Designing a nanobody against an NfeD-like protein

The surface this nanobody covers is a hydrophobic patch on the target's strands, bordered by loops that carry both positive and negative charges. The target is an NfeD-like C-terminal domain-containing protein from Oscillatoriales.

Target sequence: MPQAIEFLGESGMFFSNDKPELFSEAIEGVVEETISSLQPGRVRCFGSYWPAQLYKVECQVTLIPEQTVCIVGRVGITLLVMPR

Starting nanobody: QVQLVESGGGLVQAGGSLRLSCAVSGRTFSIEAMGWFRQAPGKEREFVATIFWKYGIPLYADSVKGRFTISRDTAKNMVFLQMNSLKIEDTALYYCAVFDPSDDGLFNDPNSADYWGQGTQVTVSS

Here is the predicted structure of the unmutated complex.
Amino acid sequence: MPQAIEFLGESGMFFSNDKPELFSEAIEGVVEETISSLQPGRVRCFGSYWPAQLYKVECQVTLIPEQTVCIVGRVGITLLVMPR
Amino acid sequence: QVQLVESGGGLVQAGGSLRLSCAVSGRTFSIEAMGWFRQAPGKEREFVATIFWKYGIPLYADSVKGRFTISRDTAKNMVFLQMNSLKIEDTALYYCAVFDPSDDGLFNDPNSADYWGQGTQVTVSS
Repeated sequence: MPQAIEFLGESGMFFSNDKPELFSEAIEGVVEETISSLQPGRVRCFGSYWPAQLYKVECQVTLIPEQTVCIVGRVGITLLVMPR
Repeated sequence: QVQLVESGGGLVQAGGSLRLSCAVSGRTFSIEAMGWFRQAPGKEREFVATIFWKYGIPLYADSVKGRFTISRDTAKNMVFLQMNSLKIEDTALYYCAVFDPSDDGLFNDPNSADYWGQGTQVTVSS
């Protein structure tokens, strides 16, 4: 299994060669594990659990379990989410 | 040449409403987001609301959530801010902003905006 070695910067951000891939339409998901600017989490979508991180809004936003979110894309297997 | 023209500002009593509009003209490669920031005298420019252009997903500052509504018209390249239940603290110069696509820009960060209007004054009186 190929894994990119990701280095956490001083802010805790992951550095990767993958570029965001935006979906043609936003998809609804439900938060399973808290997602914040400091901590990626998980969302439930189509009966499965996915790693998830905030997209374009990192400061002062926390998505808590059972909250509905907009899924707008992905980087690798990690989904990119925004508040609903 | 990209130009942003705001309108709809004015003087209103506390508890009142105003609707701001902003039109983008001139050539732009792509709009990733548009929104509103404001600056009161002696304060830094602060985030009010932005809208992710492709999906229409709005983002709000906590101080305006539930009172302000941002919307867009993609055919006319316009963004709107409906401001209800206005408070004296909402008095400020309101700026329209456009965000071009970027890898690391944030829609609630004024330093990530690529184009700015000249602002429209909103004054809320008691």

Every structure and binding outcome here is a computer prediction, not a measurement. Numbering runs sequentially along each chain, without an antibody scheme, and all swaps fall in the binder's recognition loops, CDR1 to CDR3.

What happens when E32W replaces an acid in CDR1 with a large aromatic side chain?

Result: The candidate is expected to be a much weaker binder than the starting design. Binder Glu32 forms a salt bridge with target Lys56, whereas the tryptophan version has no reliable placement. Lost charge pairing, added bulk or both may be responsible.

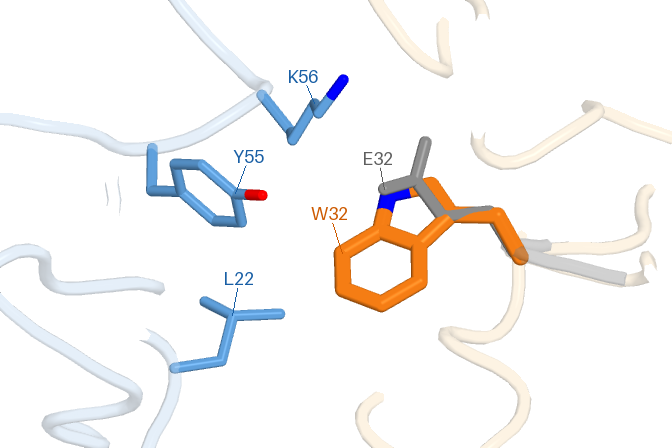
E32W is overlaid on the earlier pose, with the old side chain gray, the new one orange, and target Leu22, Tyr55 and Lys56 blue. Only one of the repeated predictions is pictured each time, with dashes for its possible hydrogen bonds; some don't hold up in repeat predictions, and the text doesn't count them.

How does L106F, in CDR3, fare?

Result: This one is expected to be a stronger binder and becomes the current lead. Leucine rests against target Lys56 and Glu58, and phenylalanine adds Val57, plausibly because its broad ring covers more of the loop. A backbone hydrogen bond to target Lys56 also shifts from binder Gly105 to Asp104.

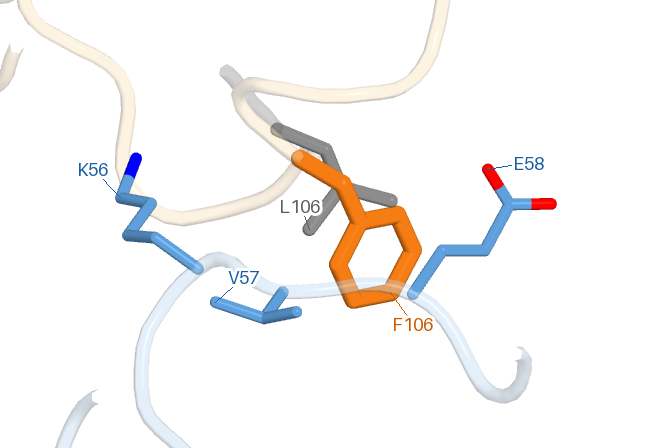
L106F is shown beside target Lys56, Val57 and Glu58.

What if Y55G in CDR2 joins F107Y and D109N in CDR3?

Result: A much weaker binder is expected, and no convincing complex emerges. Glycine removes the ring that lies against target Glu25, Ala26 and Val72. Tyrosine adds a hydroxyl to a ring touching target Lys56 and Met82, while asparagine removes a charge near target Glu58. The missing ring is a reasonable suspect, but the effects cannot be separated.

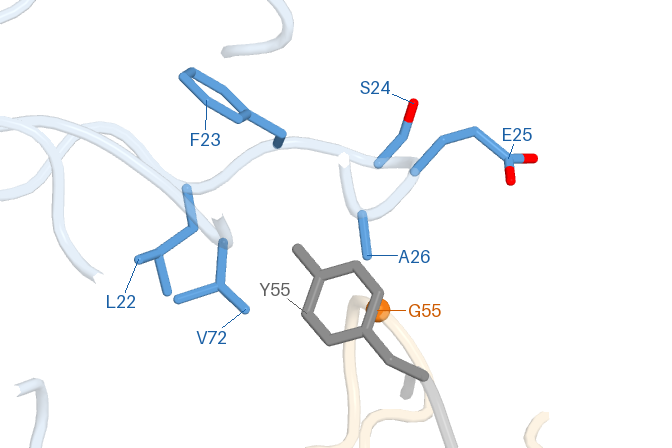
Y55G appears with target Phe23, Glu25, Ala26 and Val72.

What does a new negative charge in CDR3, through S102D, do?

Result: The candidate is expected to be a weaker binder. The backbone of binder Ser102 hydrogen-bonds to target Lys56, but aspartate holds no lasting contact. An acid near a lysine does not guarantee a salt bridge.

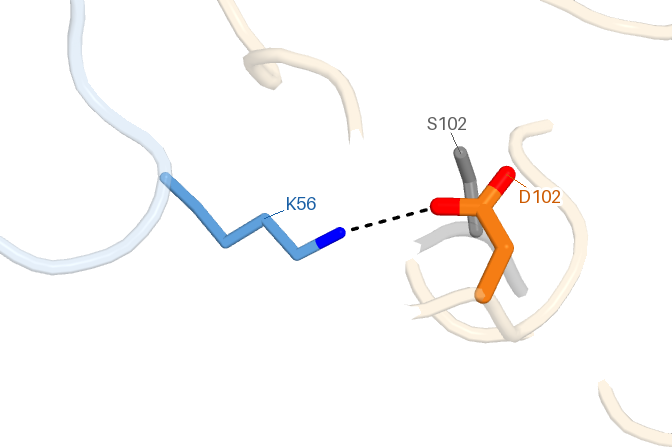
S102D is shown with target Lys56.

How does the binder respond when Y55F removes just a hydroxyl?

Result: It is expected to bind about as well, and the current lead stays. The ring loses its hydrogen bonds to the backbone of target Phe23 and Val72 but still contacts Glu25, Ala26 and Val72. Binder Lys54 picks up the bond to target Phe23, perhaps compensating.

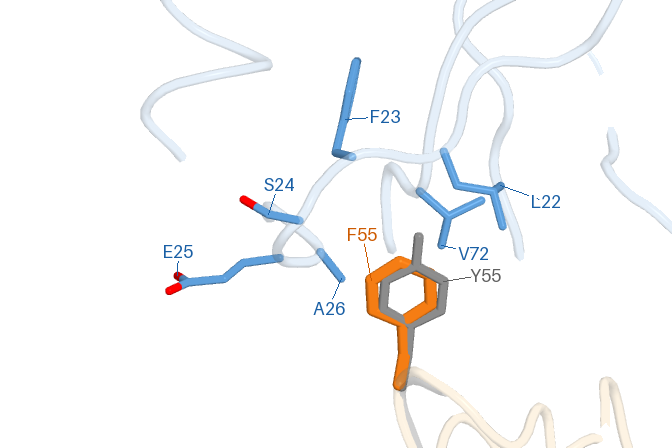
Y55F appears beside target Phe23, Glu25, Ala26 and Val72.

And if Y55F comes with P101E and N108D in CDR3?

Result: The combination is expected to be a stronger binder, so all three swaps enter the current lead. Binder Phe55 behaves as before, Phe52 gains target Leu22, and position 101 has no steady partner either way. Binder Asp108 keeps asparagine's contacts with target Val57 and Glu58 and adds Cys59, including a hydrogen bond to its backbone. That may outweigh repulsion from target Glu58, though N108D is not tested alone.

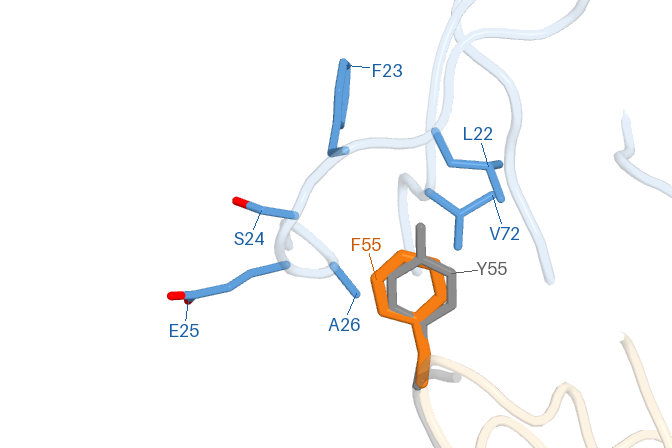
Y55F, from this combination, is shown with target Leu22, Glu25, Ala26 and Val72.

What comes of enlarging that ring with F55W?

Result: The candidate is expected to be a much weaker binder. Tryptophan leaves target Ala26, reaches target Leu22, Tyr55 and Met82, and hydrogen-bonds to the Phe23 backbone. Meanwhile, binder Phe52 loses target Leu22 and Val72, and binder Phe107 loses target Met82. The larger ring seems to gain contacts at its neighbors' expense.

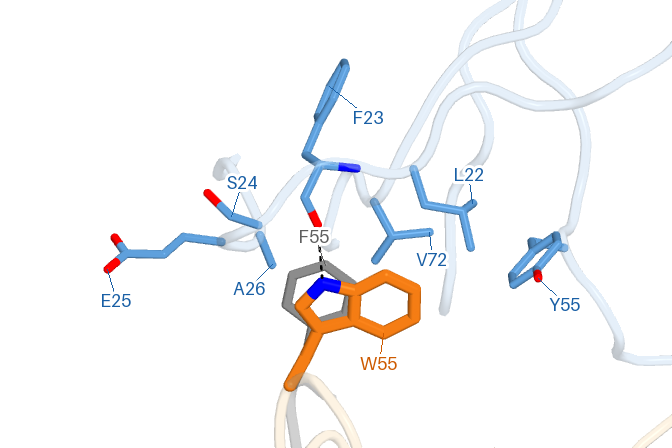
F55W is drawn among target Leu22, Phe23, Glu25, Tyr55 and Val72.

Where do I57L in CDR2 and G105L and F106M in CDR3 take the design?

Result: Together they are expected to make a much weaker binder. Binder residue 57 still touches target Cys70 and Met82, residue 106 keeps its partners, and Leu105 meets target Lys56 more fully than glycine does. Binder Leu59 loses target Met82, but the contacts hardly explain so large a drop.

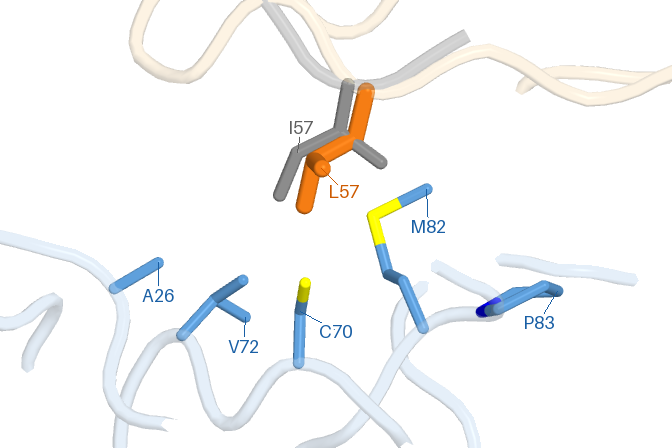
I57L is shown near target Cys70, Val72, Met82 and Pro83.

What about F52N, which puts a small polar side chain in CDR2?

Result: A much weaker binder is expected, with no dependable pose. Binder Phe52 nestles against target Leu22, Tyr55, Val72 and Met82, a largely hydrophobic surface that asparagine probably cannot cover.

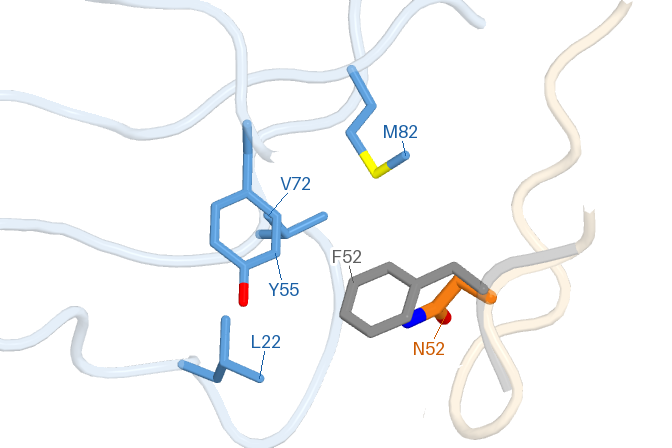
F52N is overlaid on the earlier pose beside target Leu22, Tyr55, Val72 and Met82.

How do F52K, F55W, F106Y and F107Y behave together?

Result: This candidate is expected to be a much weaker binder and cannot be placed with confidence. The replaced phenylalanines cover the patch around target Val72 and Met82 and the loop from Lys56 to Glu58. Burying a lysine there is probably costly, although F55W is already unfavorable alone.

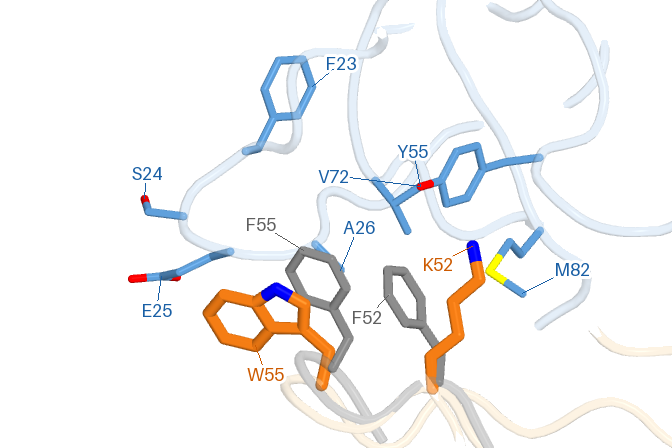
F55W and F52K are overlaid on the earlier pose near target Glu25, Tyr55, Val72 and Met82.

What follows from F55K, D103S and D108L?

Result: The expectation is a much weaker binder, without a settled pose. The swaps remove the ring on target Ala26 and Val72, an aspartate touching target Lys19, and the aspartate bonded to the backbone of target Glu58 and Cys59. Any of these losses could contribute.

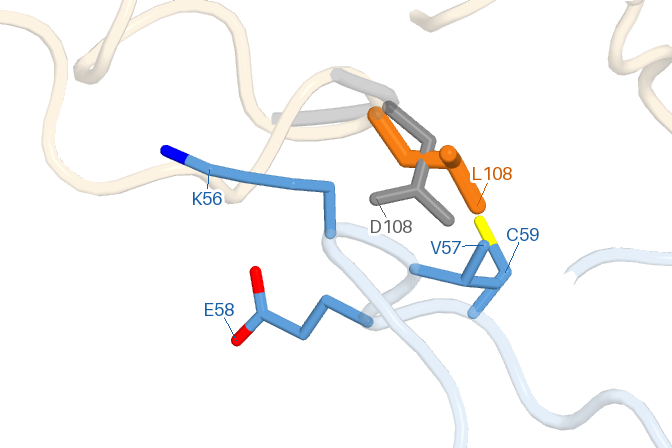
D108L is overlaid on the earlier pose beside target Lys56, Val57, Glu58 and Cys59.

What is the effect of neutralizing a CDR3 acid with D114N?

Result: Predicted binding is essentially unchanged, and the swap is not kept. Neither side chain makes steady contact with the target, which probably explains the indifference.

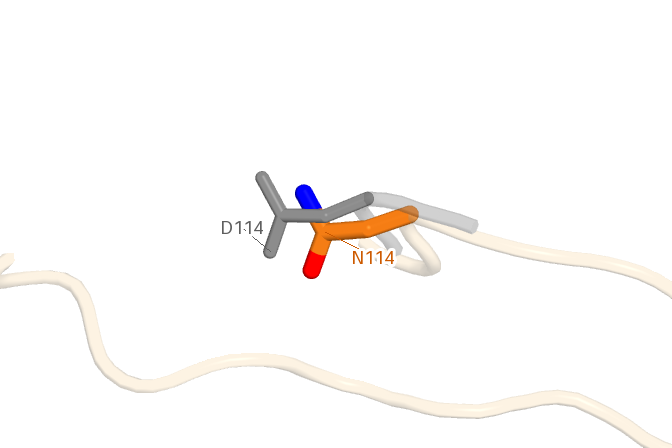
D114N is shown with no target residue close enough to draw.

How does a candidate with F52I, S102L, D104T and D109E compare?

Result: It is expected to be a weaker binder. Of binder Phe52's target partners, isoleucine retains only Met82. Binder positions 102 and 104 lose their backbone hydrogen bonds to target Lys56, and Glu109, still acidic, only grazes target Glu58. Reduced packing and lost bonds may share the blame.

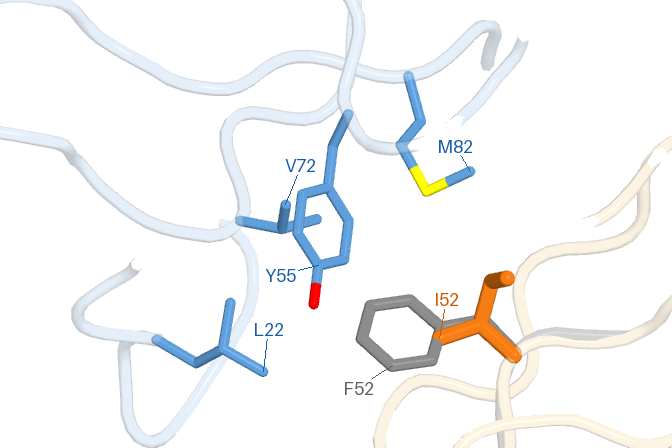
F52I appears with target Leu22, Tyr55, Val72 and Met82.

What if F55W is combined with F107S and D108F?

Result: The trio is expected to give a much weaker binder. Tryptophan again appears to displace binder Phe52. Binder Ser107 hydrogen-bonds to target Glu58 but gives up the backbone bond to Lys56 and the packing against Lys56 and Met82. Binder Phe108 trades bonds to the backbone of target Glu58 and Cys59 for contact with Val61.

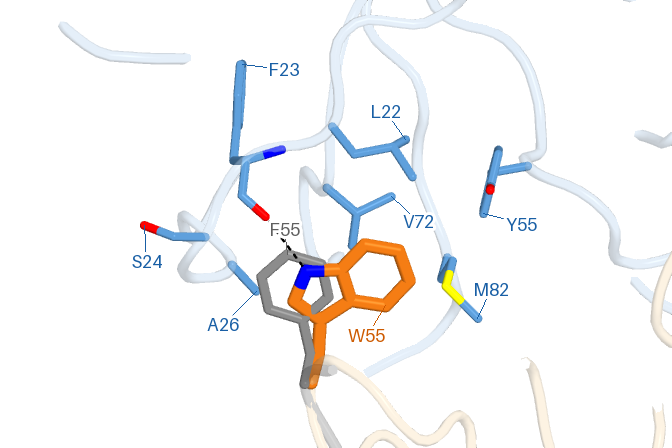
F55W is shown with target Leu22, Phe23, Tyr55, Val72 and Met82.

What does F106M do by itself?

Result: The candidate is expected to be a weaker binder. Methionine touches target Lys56, Val57 and Glu58 just as phenylalanine does, so the partners do not explain it. A rigid, flat ring may simply fit this loop better than methionine or leucine.

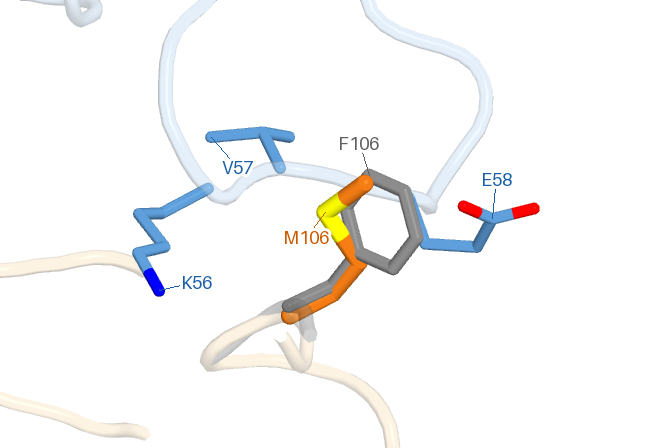
F106M appears beside target Lys56, Val57 and Glu58.

How do E32D, S102D, D109N and A113V add up?

Result: This candidate is expected to be a stronger binder and takes over as the current lead. Binder Asp32 keeps the salt bridge to target Lys56 while losing a hydrogen bond to target Tyr55. Binder Asp102 again loses its backbone bond, and position 113 remains without a steady contact. Binder Asn109 replaces repulsion from target Glu58 with packing and a hydrogen bond, a plausible source of the gain, though no candidate isolates it.

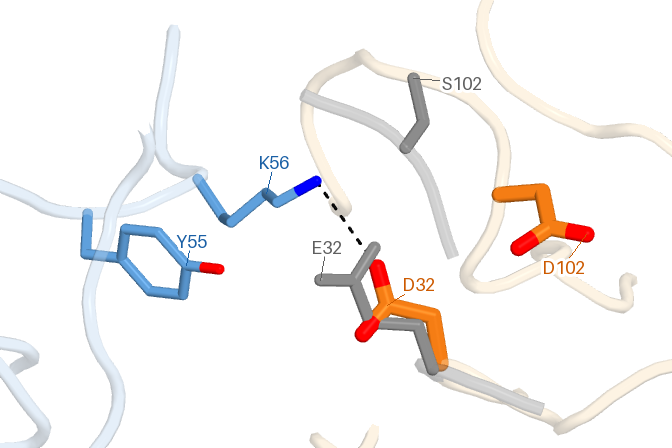
E32D and S102D are shown with target Tyr55 and Lys56.

What happens when N109F puts a ring at that position?

Result: A much weaker binder is expected, with no trustworthy pose. Phenylalanine cannot reproduce asparagine's hydrogen bond to target Glu58, and its bulk may crowd the loop.

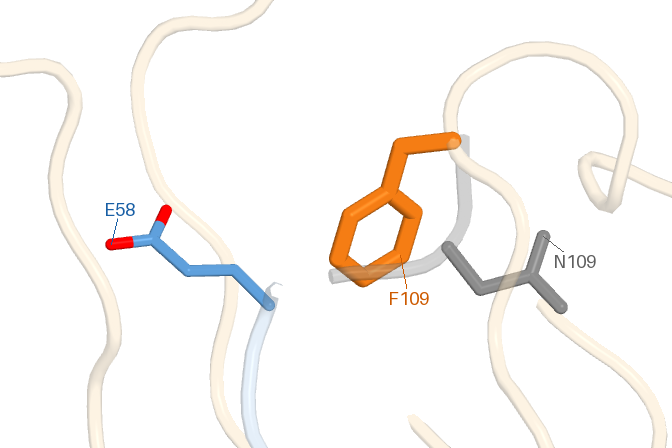
N109F is shown with target Glu58.

The best design overall carries E32D, Y55F, P101E, S102D, L106F, N108D, D109N and A113V. It is expected to be a much stronger binder than the starting nanobody, and its interface is predicted with confidence.

Final sequence: QVQLVESGGGLVQAGGSLRLSCAVSGRTFSIDAMGWFRQAPGKEREFVATIFWKFGIPLYADSVKGRFTISRDTAKNMVFLQMNSLKIEDTALYYCAVFDEDDDGFFDNPNSVDYWGQGTQVTVSS

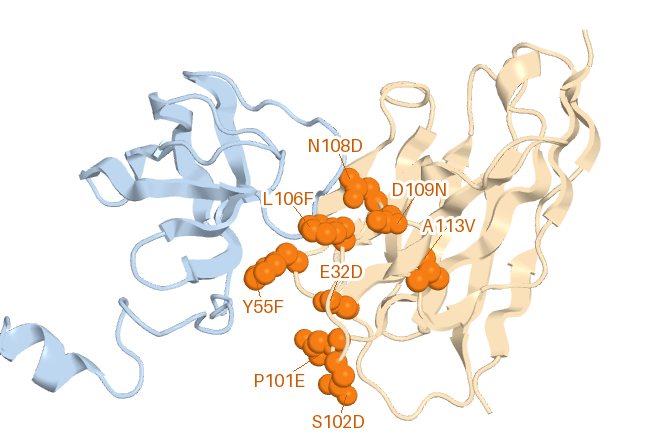
The final complex shows the target in pale blue and the binder in pale orange, with side chains that differ from the start as orange spheres.

So what does this target want? Over its Cys70, Val72 and Met82, the predictions favor a hydrophobic CDR2, with binder Phe52 and a phenylalanine or tyrosine at 55, accompanied by Ile57 and Leu59. Along the target loop from Lys56 to Cys59, they favor an acid at binder position 32 and phenylalanines at 106 and 107, with small hydrogen-bonding side chains such as Asp108 and Asn109 alongside. The support for Phe107, Asp108 and the choice of asparagine over aspartate at 109 comes only from combined swaps.

The predictions argue against losing the ring at binder position 52, tryptophan at 32 or 55, methionine at 106 and phenylalanine at 109. They favor side chains that fit beside their neighbors over those that merely touch more of the target.